The target is a Sua5/YciO/YrdC/YwlC family protein from the Parcubacteria group.

Target sequence: MLLEINTTNPEYPKIKQVVTKLKLGGVIVYPTDTIYGLGCDIFCAEAIDQIYKIKNKKATGFSFVCSDLKEIAKYAVVSDTAYRIMKRVLPGPYTFVFKATKLVPQRLIPEKKTVAIRIPDNTICLEIVKQLGHPIVSTSVNISSEPNYSDPMGIEKEFGNKVDLVINAGVLENEPSTVIDFTTDKPTLIRSGKGSIDFLDI

Starting antibody Fv, numbered sequentially along each chain: VH: QVQLQQWGAGLLKPSETLSLTCAVYGGSLRGVSLSWIRQPPGKGLEWIGEILLNTPPGYNPSLKSRVTMSVDTSKNQFSLKVSSVTAADTAVYFCARKGISDAKSLVWGKGTTVTVSS VL: QSVLTQPPSASGTPGQRVSISCSGSSSNIGLHSVWWYQQLPGTAPKLLIFEDDERPSGVPDRFSGSKSGTSASLAISGLRSEDEADYYCAALMVWLEARVFGTGTKVTVL

Here is the predicted structure of the unmutated complex.
Amino acid sequence: MLLEINTTNPEYPKIKQVVTKLKLGGVIVYPTDTIYGLGCDIFCAEAIDQIYKIKNKKATGFSFVCSDLKEIAKYAVVSDTAYRIMKRVLPGPYTFVFKATKLVPQRLIPEKKTVAIRIPDNTICLEIVKQLGHPIVSTSVNISSEPNYSDPMGIEKEFGNKVDLVINAGVLENEPSTVIDFTTDKPTLIRSGKGSIDFLDI
Amino acid sequence: QVQLQQWGAGLLKPSETLSLTCAVYGGSLRGVSLSWIRQPPGKGLEWIGEILLNTPPGYNPSLKSRVTMSVDTSKNQFSLKVSSVTAADTAVYFCARKGISDAKSLVWGKGTTVTVSS
Amino acid sequence: QSVLTQPPSASGTPGQRVSISCSGSSSNIGLHSVWWYQQLPGTAPKLLIFEDDERPSGVPDRFSGSKSGTSASLAISGLRSEDEADYYCAALMVWLEARVFGTGTKVTVL
């Protein structure tokens, strides 16, 4: 199902519809400040398994979309250094890797017990997470290298029978998030992306 | 070793704008927190704000409406402005620089005494 | 405005141990590390303790920090006349873009 949502002023009834789908174990495609994400409720095991099936289980790498820093602190061990950086750059096009807490579902924890977390600068995305009351899973929408990778119409065509909802918020640019490792006291760059790294000494 | 040198006008009248500059010698403005702290005569320290290069600054909420910090990368300097000063803004003003993840790199300027006439 | 509370003064004779308390809340000391600064008269503050109990190079081991719950303490063992200074604790404040300082403690060597 393709659902158009206004990017500047998201319609409350449509956000409520998305949250209802997520609560019922739905898998959705949703906009971020980088690329479209494929996601579900982090506590819905069957939806997580469906995403693994869609992604081909061998190529996995999930992040959590959180609504604010207080929510991040529930799932991640956050140092004072990480907190100061996050206060300045979030919401924004960053993925931060932390040591996971006990609240992270076991299906989503890799052997190193880390969690990757985002607060995207996207009103639709953040309102969904806020109304859901806990994080959603985030991973890339795997589409062949065709131009429709950033186009919700093309995503609906390729994935519409595999997901419960595709949100149309227009065409997004295909620049990935900047990935920073906060698992130690010194932040390190994992991947250069859309977010500036001028605050790092590299 | 990193050193900070600070300057600005030390005597102001009420309603004027306080303007201070801090130059960084022997170190980069990248990967650091650049801060201003003040201390009224005979009183404790008050954090004013911090800035990381190419990010929005963070300000003390009690001062936020009157404070602007900026960075001049071409001169390796950062600056503080406090608008609409009153006698309550009389203080010694310090700049400071710290590596974002390196507490031992913390360096303070020597301070600039600012007096706002009553 | 959030406040870290310190006693206004503390004193001791040379060789004694002096402790300075820093009382905060769950939104500062309870969640964030505590830093301590020494300020000699007429000078800029100097970092004395960071991350609750770590000393920078050049700070004598007679200075020690500790933290429990929402309170922290700085201890000066083997008190010396050069320790006569003002001492400030500091921490981040959760949900604010602010670092808060303690009210300050003047240490006098008798």

All structures and binding effects here come from computational prediction, not measurement.

Round 1 puts glutamine in place of heavy-chain Lys98 and phenylalanine in place of heavy-chain Ile100, both in CDR-H3. Carrying these mutations, the modelled complex appears more stable than the starting one. Lys98 sits near target Arg84, so neutral glutamine plausibly relieves repulsion between positive charges. Ile100 lies against target Arg84 and Ile85, whereas Phe100 meets target Ile85 and Phe199 and adds a backbone hydrogen bond with Thr81. Either mutation could be responsible. Both carry forward into the reference, the best design so far, on which each new variant is built.

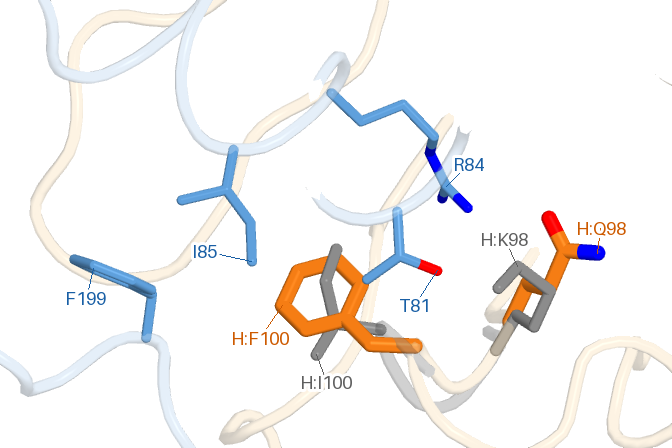
Heavy-chain Lys98 to glutamine and Ile100 to phenylalanine, with old side chains gray, new ones orange, and target Thr81, Arg84, Ile85 and Phe199 blue. Throughout, dashed lines are the polar contacts of just the one model drawn; some don't hold up in repeat predictions, and the text doesn't count them.

Round 2 tries aspartate in place of heavy-chain Gly58 and isoleucine in place of heavy-chain Phe100. The predicted effect on affinity is strongly detrimental. In the reference, Gly58 in CDR-H2 only grazes target Arg88, while Phe100 covers a hydrophobic patch. The variant cannot be placed reliably on the target, so no new contacts explain the loss.

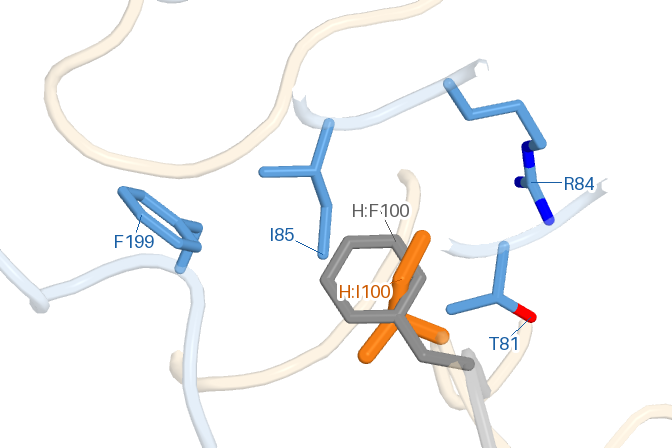
Heavy-chain Phe100 to isoleucine, beside target Thr81, Ile85 and Phe199.

Round 3 introduces valine in place of heavy-chain Leu53 and arginine in place of heavy-chain Phe100. The modelled interface is plausibly far less stable, and its geometry is uncertain. Leu53 only brushes target Asp198 and Phe199, so suspicion falls on the arginine, which would bring positive charge to hydrophobic target Ile85 and Phe199, close to Arg84.

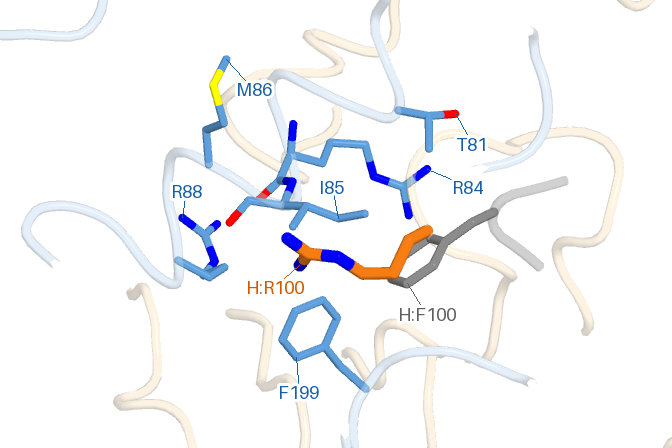
Heavy-chain Phe100 to arginine, overlaid on the reference pose near target Arg84, Ile85 and Phe199.

Round 4 uses asparagine in place of heavy-chain Arg30 and lysine in place of heavy-chain Ser33. When these CDR-H1 mutations enter the reference, predicted binding is greatly weakened. Arg30 forms a salt bridge with target Asp198, and Ser33 hydrogen-bonds to target Arg84. No dependable structure emerges, but asparagine cannot keep that salt bridge, and lysine would probably face a like charge.

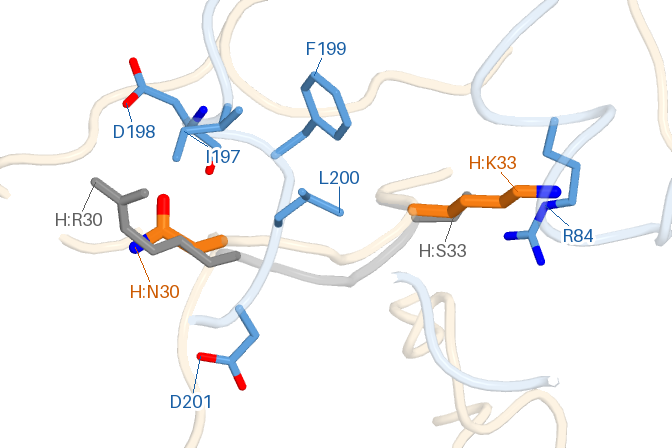
Heavy-chain Arg30 to asparagine and Ser33 to lysine, overlaid on the reference pose near target Arg84, Asp198 and Asp201.

Round 5 puts arginine in place of heavy-chain Asn54 and aspartate in place of light-chain Trp95. Against the reference, the pair is predicted to leave binding about the same. Arg54 exchanges a hydrogen bond to target Asp198 for a salt bridge. Asp95, in CDR-L3, gives up packing against target Leu69 and Lys70 for a salt bridge with that lysine. Exposed charge pairs often gain little over contact with water, which may explain the even trade. Neither mutation is kept.

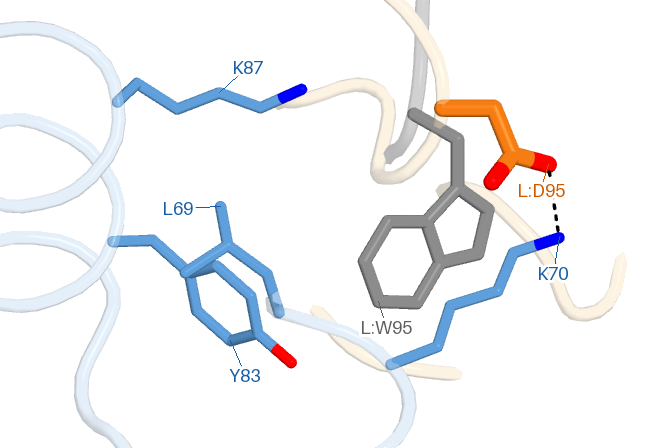
Light-chain Trp95 to aspartate, beside target Leu69 and Lys70.

Round 6 tests glutamine in place of heavy-chain Asn54 and histidine in place of light-chain Leu31. With both, the predicted complex appears far less stable than the reference. Asn54 hydrogen-bonds to target Asp198, and Leu31 in CDR-L1 scarcely reaches target Asp80. These modest contacts do not explain so large a loss, and the variant gives no trustworthy structure to inspect.

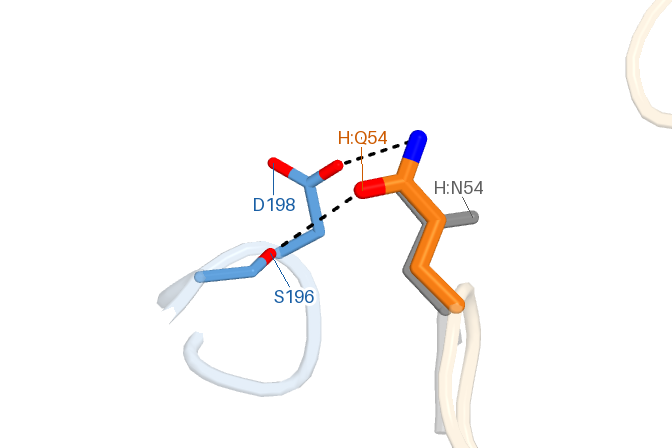
Heavy-chain Asn54 to glutamine, beside target Ser196 and Asp198.

Round 7 combines aspartate in place of heavy-chain Gly58, threonine in place of light-chain Ser33 and isoleucine in place of light-chain Val94. The expected effect on affinity is severely detrimental. Ser33 hydrogen-bonds to target Asp80 through backbone and side chain, while Gly58 and Val94 lie at the fringes of target Arg88 and Tyr83, respectively. With the variant's placement unresolved, no single mutation can be blamed.

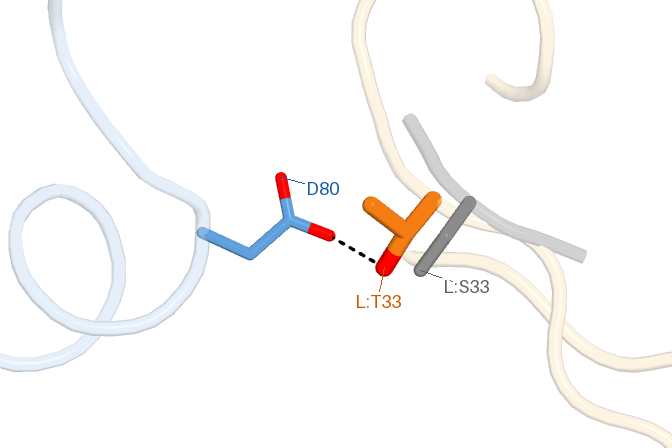
Light-chain Ser33 to threonine, beside target Asp80.

Round 8 brings arginine in place of heavy-chain Asn54, tyrosine in place of light-chain His32 and histidine in place of light-chain Leu92. The resulting interface is predicted to be much less stable, with no clear binding arrangement. In the reference, His32 hydrogen-bonds to target Asp80 and leans on Tyr83, while Leu92 rests against target Asp80 and Arg84. Since Arg54 is tolerated in round 5, the light-chain mutations are likelier causes, perhaps through crowding around target Asp80.

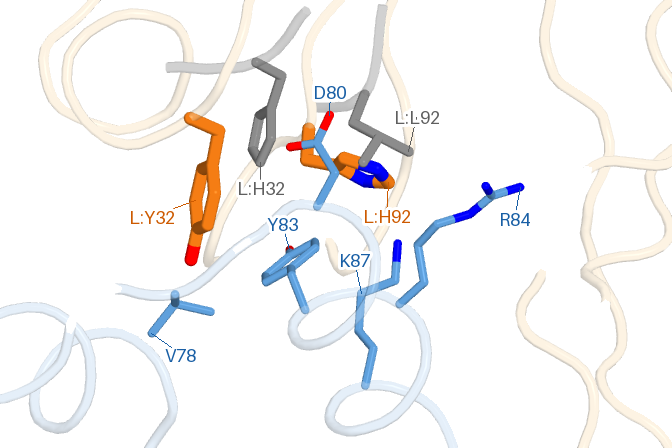
Light-chain His32 to tyrosine and Leu92 to histidine, beside target Asp80, Tyr83 and Arg84.

Round 9 has valine in place of heavy-chain Phe100 and threonine in place of light-chain Ser33. When these are introduced, computed binding is essentially unchanged. Val100 still touches target Ile85 but loses Phe199 and the bond with Thr81. Thr33 retains a hydroxyl, preserves the hydrogen bonds to target Asp80 and adds packing there. The mutations may each be neutral or may offset one another, and the reference stays.

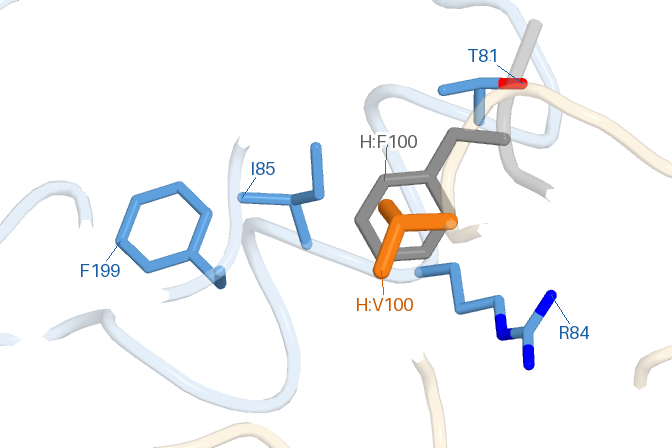
Heavy-chain Phe100 to valine, beside target Thr81, Ile85 and Phe199.

Round 10 puts phenylalanine in place of heavy-chain Ser33 and aspartate in place of heavy-chain Gly58. Against the reference, this is predicted to make a far better binder. Where serine offers a hydrogen bond to target Arg84, the ring spreads across Thr81, Arg84, Ile85 and Arg88 on the target helix. Arginine has a long nonpolar stem and a flat head, both good partners for an aromatic ring. Asp58 forms a salt bridge with target Lys87 and presses against Arg88.

Asp58 also appears in the poor variants of rounds 2 and 7, which suggests that Phe33 matters here, alone or in partnership with it. Both join the reference.

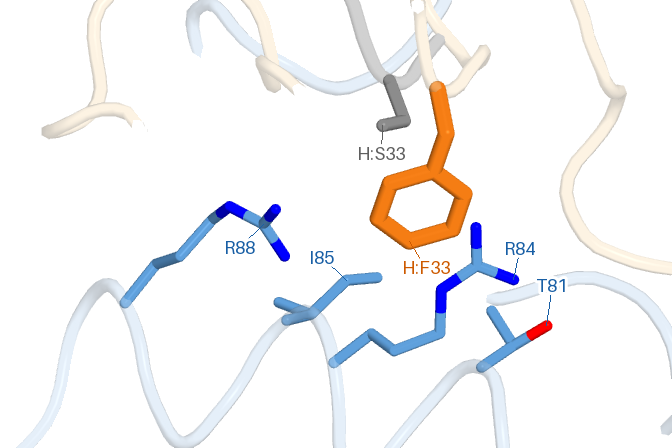
Heavy-chain Ser33 to phenylalanine, beside target Thr81, Arg84, Ile85 and Arg88.

Round 11 tries isoleucine in place of heavy-chain Phe100 and aspartate in place of light-chain Trp95. Carrying these, the modelled complex appears about as stable as the reference. Ile100 keeps the backbone bond with target Thr81, while its packing shifts from target Thr81, Ile85 and Pro187 to Leu200. Asp95 turns a glancing contact with target Lys70 into a salt bridge. Neither is adopted, but this tolerance of isoleucine suggests that the loss in round 2 depends on context.

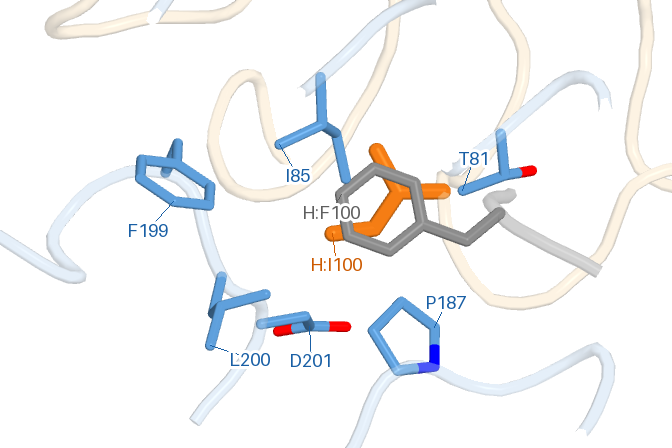
Heavy-chain Phe100 to isoleucine, beside target Thr81, Ile85, Pro187 and Leu200.

Round 12 repeats isoleucine in place of heavy-chain Phe100 and aspartate in place of light-chain Trp95, adding isoleucine in place of light-chain Val94. No appreciable effect on affinity is expected. Ile100 behaves as before. Val94 only skims target Tyr83, whereas the longer Ile94 reaches target Lys70, and Asp95 now has no lasting partner. One contact seems to substitute for another, and the reference stands.

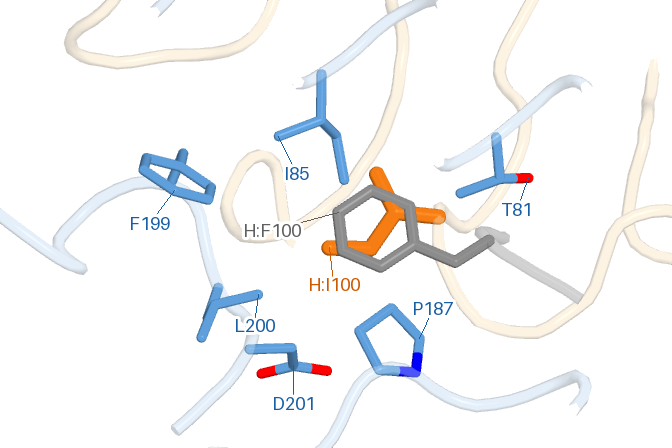
Heavy-chain Phe100 to isoleucine, with target Thr81, Pro187, Phe199 and Leu200.

Round 13 introduces phenylalanine in place of heavy-chain Leu52, lysine in place of heavy-chain Leu53 and tyrosine in place of light-chain Ala98. The computed interface is plausibly much less stable. Leu52 nestles among target Ile85, Arg88 and Phe199, while the other two residues make only marginal contact. Added bulk may not fit, although without a reliable structure this remains a guess.

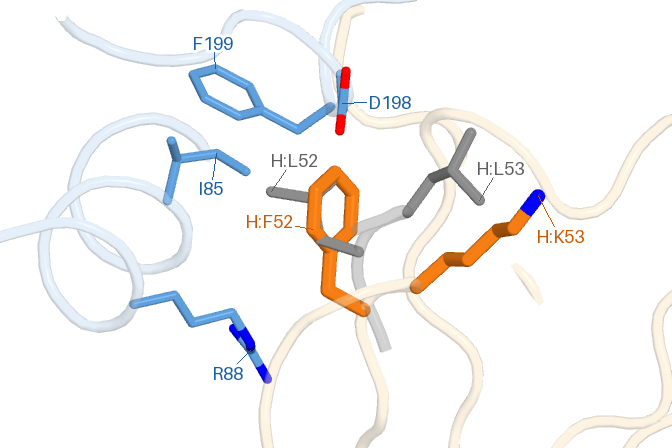
Heavy-chain Leu52 to phenylalanine and Leu53 to lysine, beside target Ile85, Arg88, Asp198 and Phe199.

Round 14 uses tryptophan in place of heavy-chain Phe33, tyrosine in place of heavy-chain Glu50 and tyrosine in place of light-chain His32. When these enter the reference, predicted binding is sharply weakened, and no convincing arrangement is found. Glu50 in CDR-H2 forms salt bridges with target Arg84 and Arg88, which neutral tyrosine cannot replace. That is a likely cost, though the other mutations could also disturb Phe33's packing and His32's hydrogen bond to target Asp80.

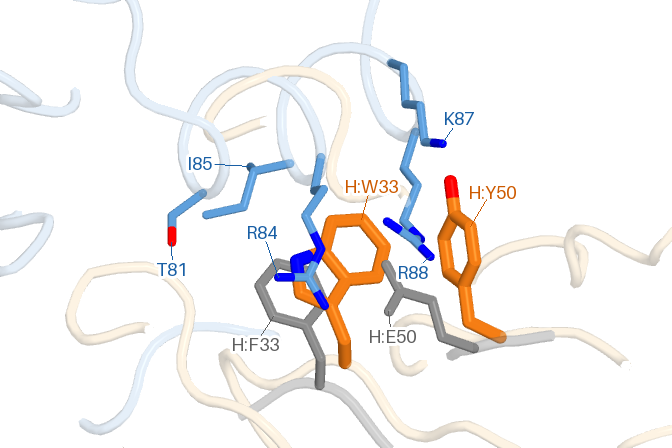
Heavy-chain Phe33 to tryptophan and Glu50 to tyrosine, overlaid on the reference pose near target Arg84, Ile85 and Arg88.

Round 15 pairs tryptophan in place of heavy-chain Phe33 with threonine in place of light-chain Val94. Against the reference, the result is predicted to be a poorer binder. Trp33 stays against target Arg84 and Arg88 but loses Thr81 and Ile85, and heavy-chain Gln98 loses a hydrogen bond to target Arg84. Thr94 gives up valine's faint contact with target Tyr83. The larger ring may fit less well, but the threonine could contribute too.

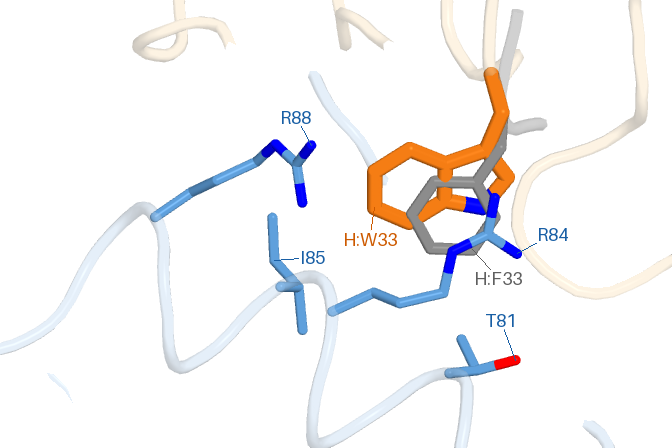
Heavy-chain Phe33 to tryptophan, beside target Thr81, Arg84, Ile85 and Arg88.

Round 16 changes the light chain, with phenylalanine in place of His32, aspartate in place of Met93 and isoleucine in place of Val94. Carrying all three, the modelled complex appears more stable than the reference. Phe32 loses histidine's hydrogen bond to target Asp80 but lies against both Asp80 and Tyr83, while light-chain Trp35 gains a hydrogen bond to that aspartate. Ile94 settles against target Lys70 and Tyr83. Asp93 just grazes target Tyr83, where methionine has no steady contact. Fuller nonpolar coverage of this tyrosine may explain the gain, and all three mutations are kept.

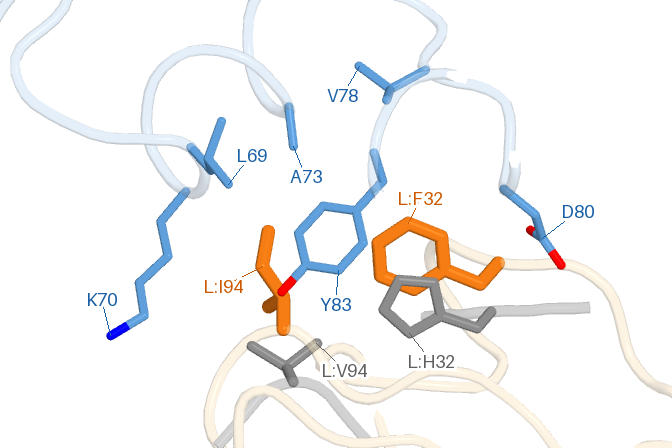
Light-chain His32 to phenylalanine and Val94 to isoleucine, beside target Lys70, Asp80 and Tyr83.

The best design overall combines the mutations of rounds 1, 10 and 16, and is predicted to bind far better than the start, with a confidently modelled interface.

Its sequence: VH: QVQLQQWGAGLLKPSETLSLTCAVYGGSLRGVFLSWIRQPPGKGLEWIGEILLNTPPDYNPSLKSRVTMSVDTSKNQFSLKVSSVTAADTAVYFCARQGFSDAKSLVWGKGTTVTVSS VL: QSVLTQPPSASGTPGQRVSISCSGSSSNIGLFSVWWYQQLPGTAPKLLIFEDDERPSGVPDRFSGSKSGTSASLAISGLRSEDEADYYCAALDIWLEARVFGTGTKVTVL

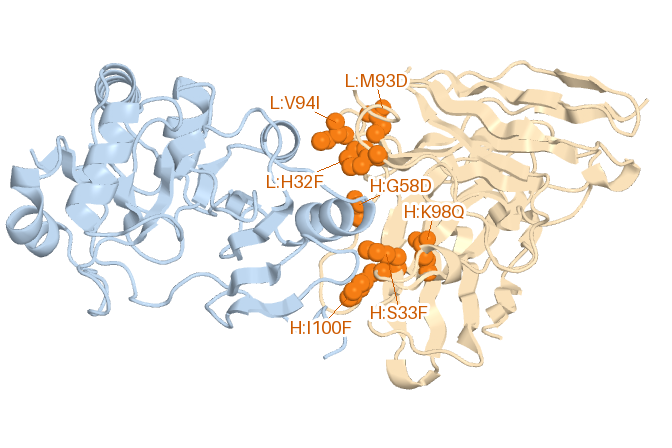
The whole final complex, with the target pale blue, the binder pale orange and side chains that differ from the start as orange spheres.

The predictions favor a binder that covers the target helix from Asp80 to Arg88 with both nonpolar and acidic side chains. Heavy-chain Phe33 and Leu52 supply packing, heavy-chain Glu50 pairs with target Arg84 and Arg88, and heavy-chain Asp58 pairs with target Lys87, though it is favored only alongside Phe33. Neutral, polar glutamine suits heavy-chain position 98. Heavy-chain position 100 prefers a hydrophobic residue, with valine or isoleucine matching phenylalanine in some combinations. Heavy-chain Arg30 complements the acidic target loop bearing Asp198 and Asp201.

On the light chain, the models favor nonpolar Phe32 and Ile94 around target Tyr83, with Leu92 packing against target Asp80 and Ser33 and Trp35 hydrogen-bonding to it. Light-chain position 95 accepts tryptophan or aspartate.

Because mutations always come in groups, the cautions are inferences: avoid positive charge at heavy-chain positions 33, 98 and 100, loss of the acid at heavy-chain 50, side chains bulkier than heavy-chain Phe33 or Leu52, and tyrosine at light-chain 32.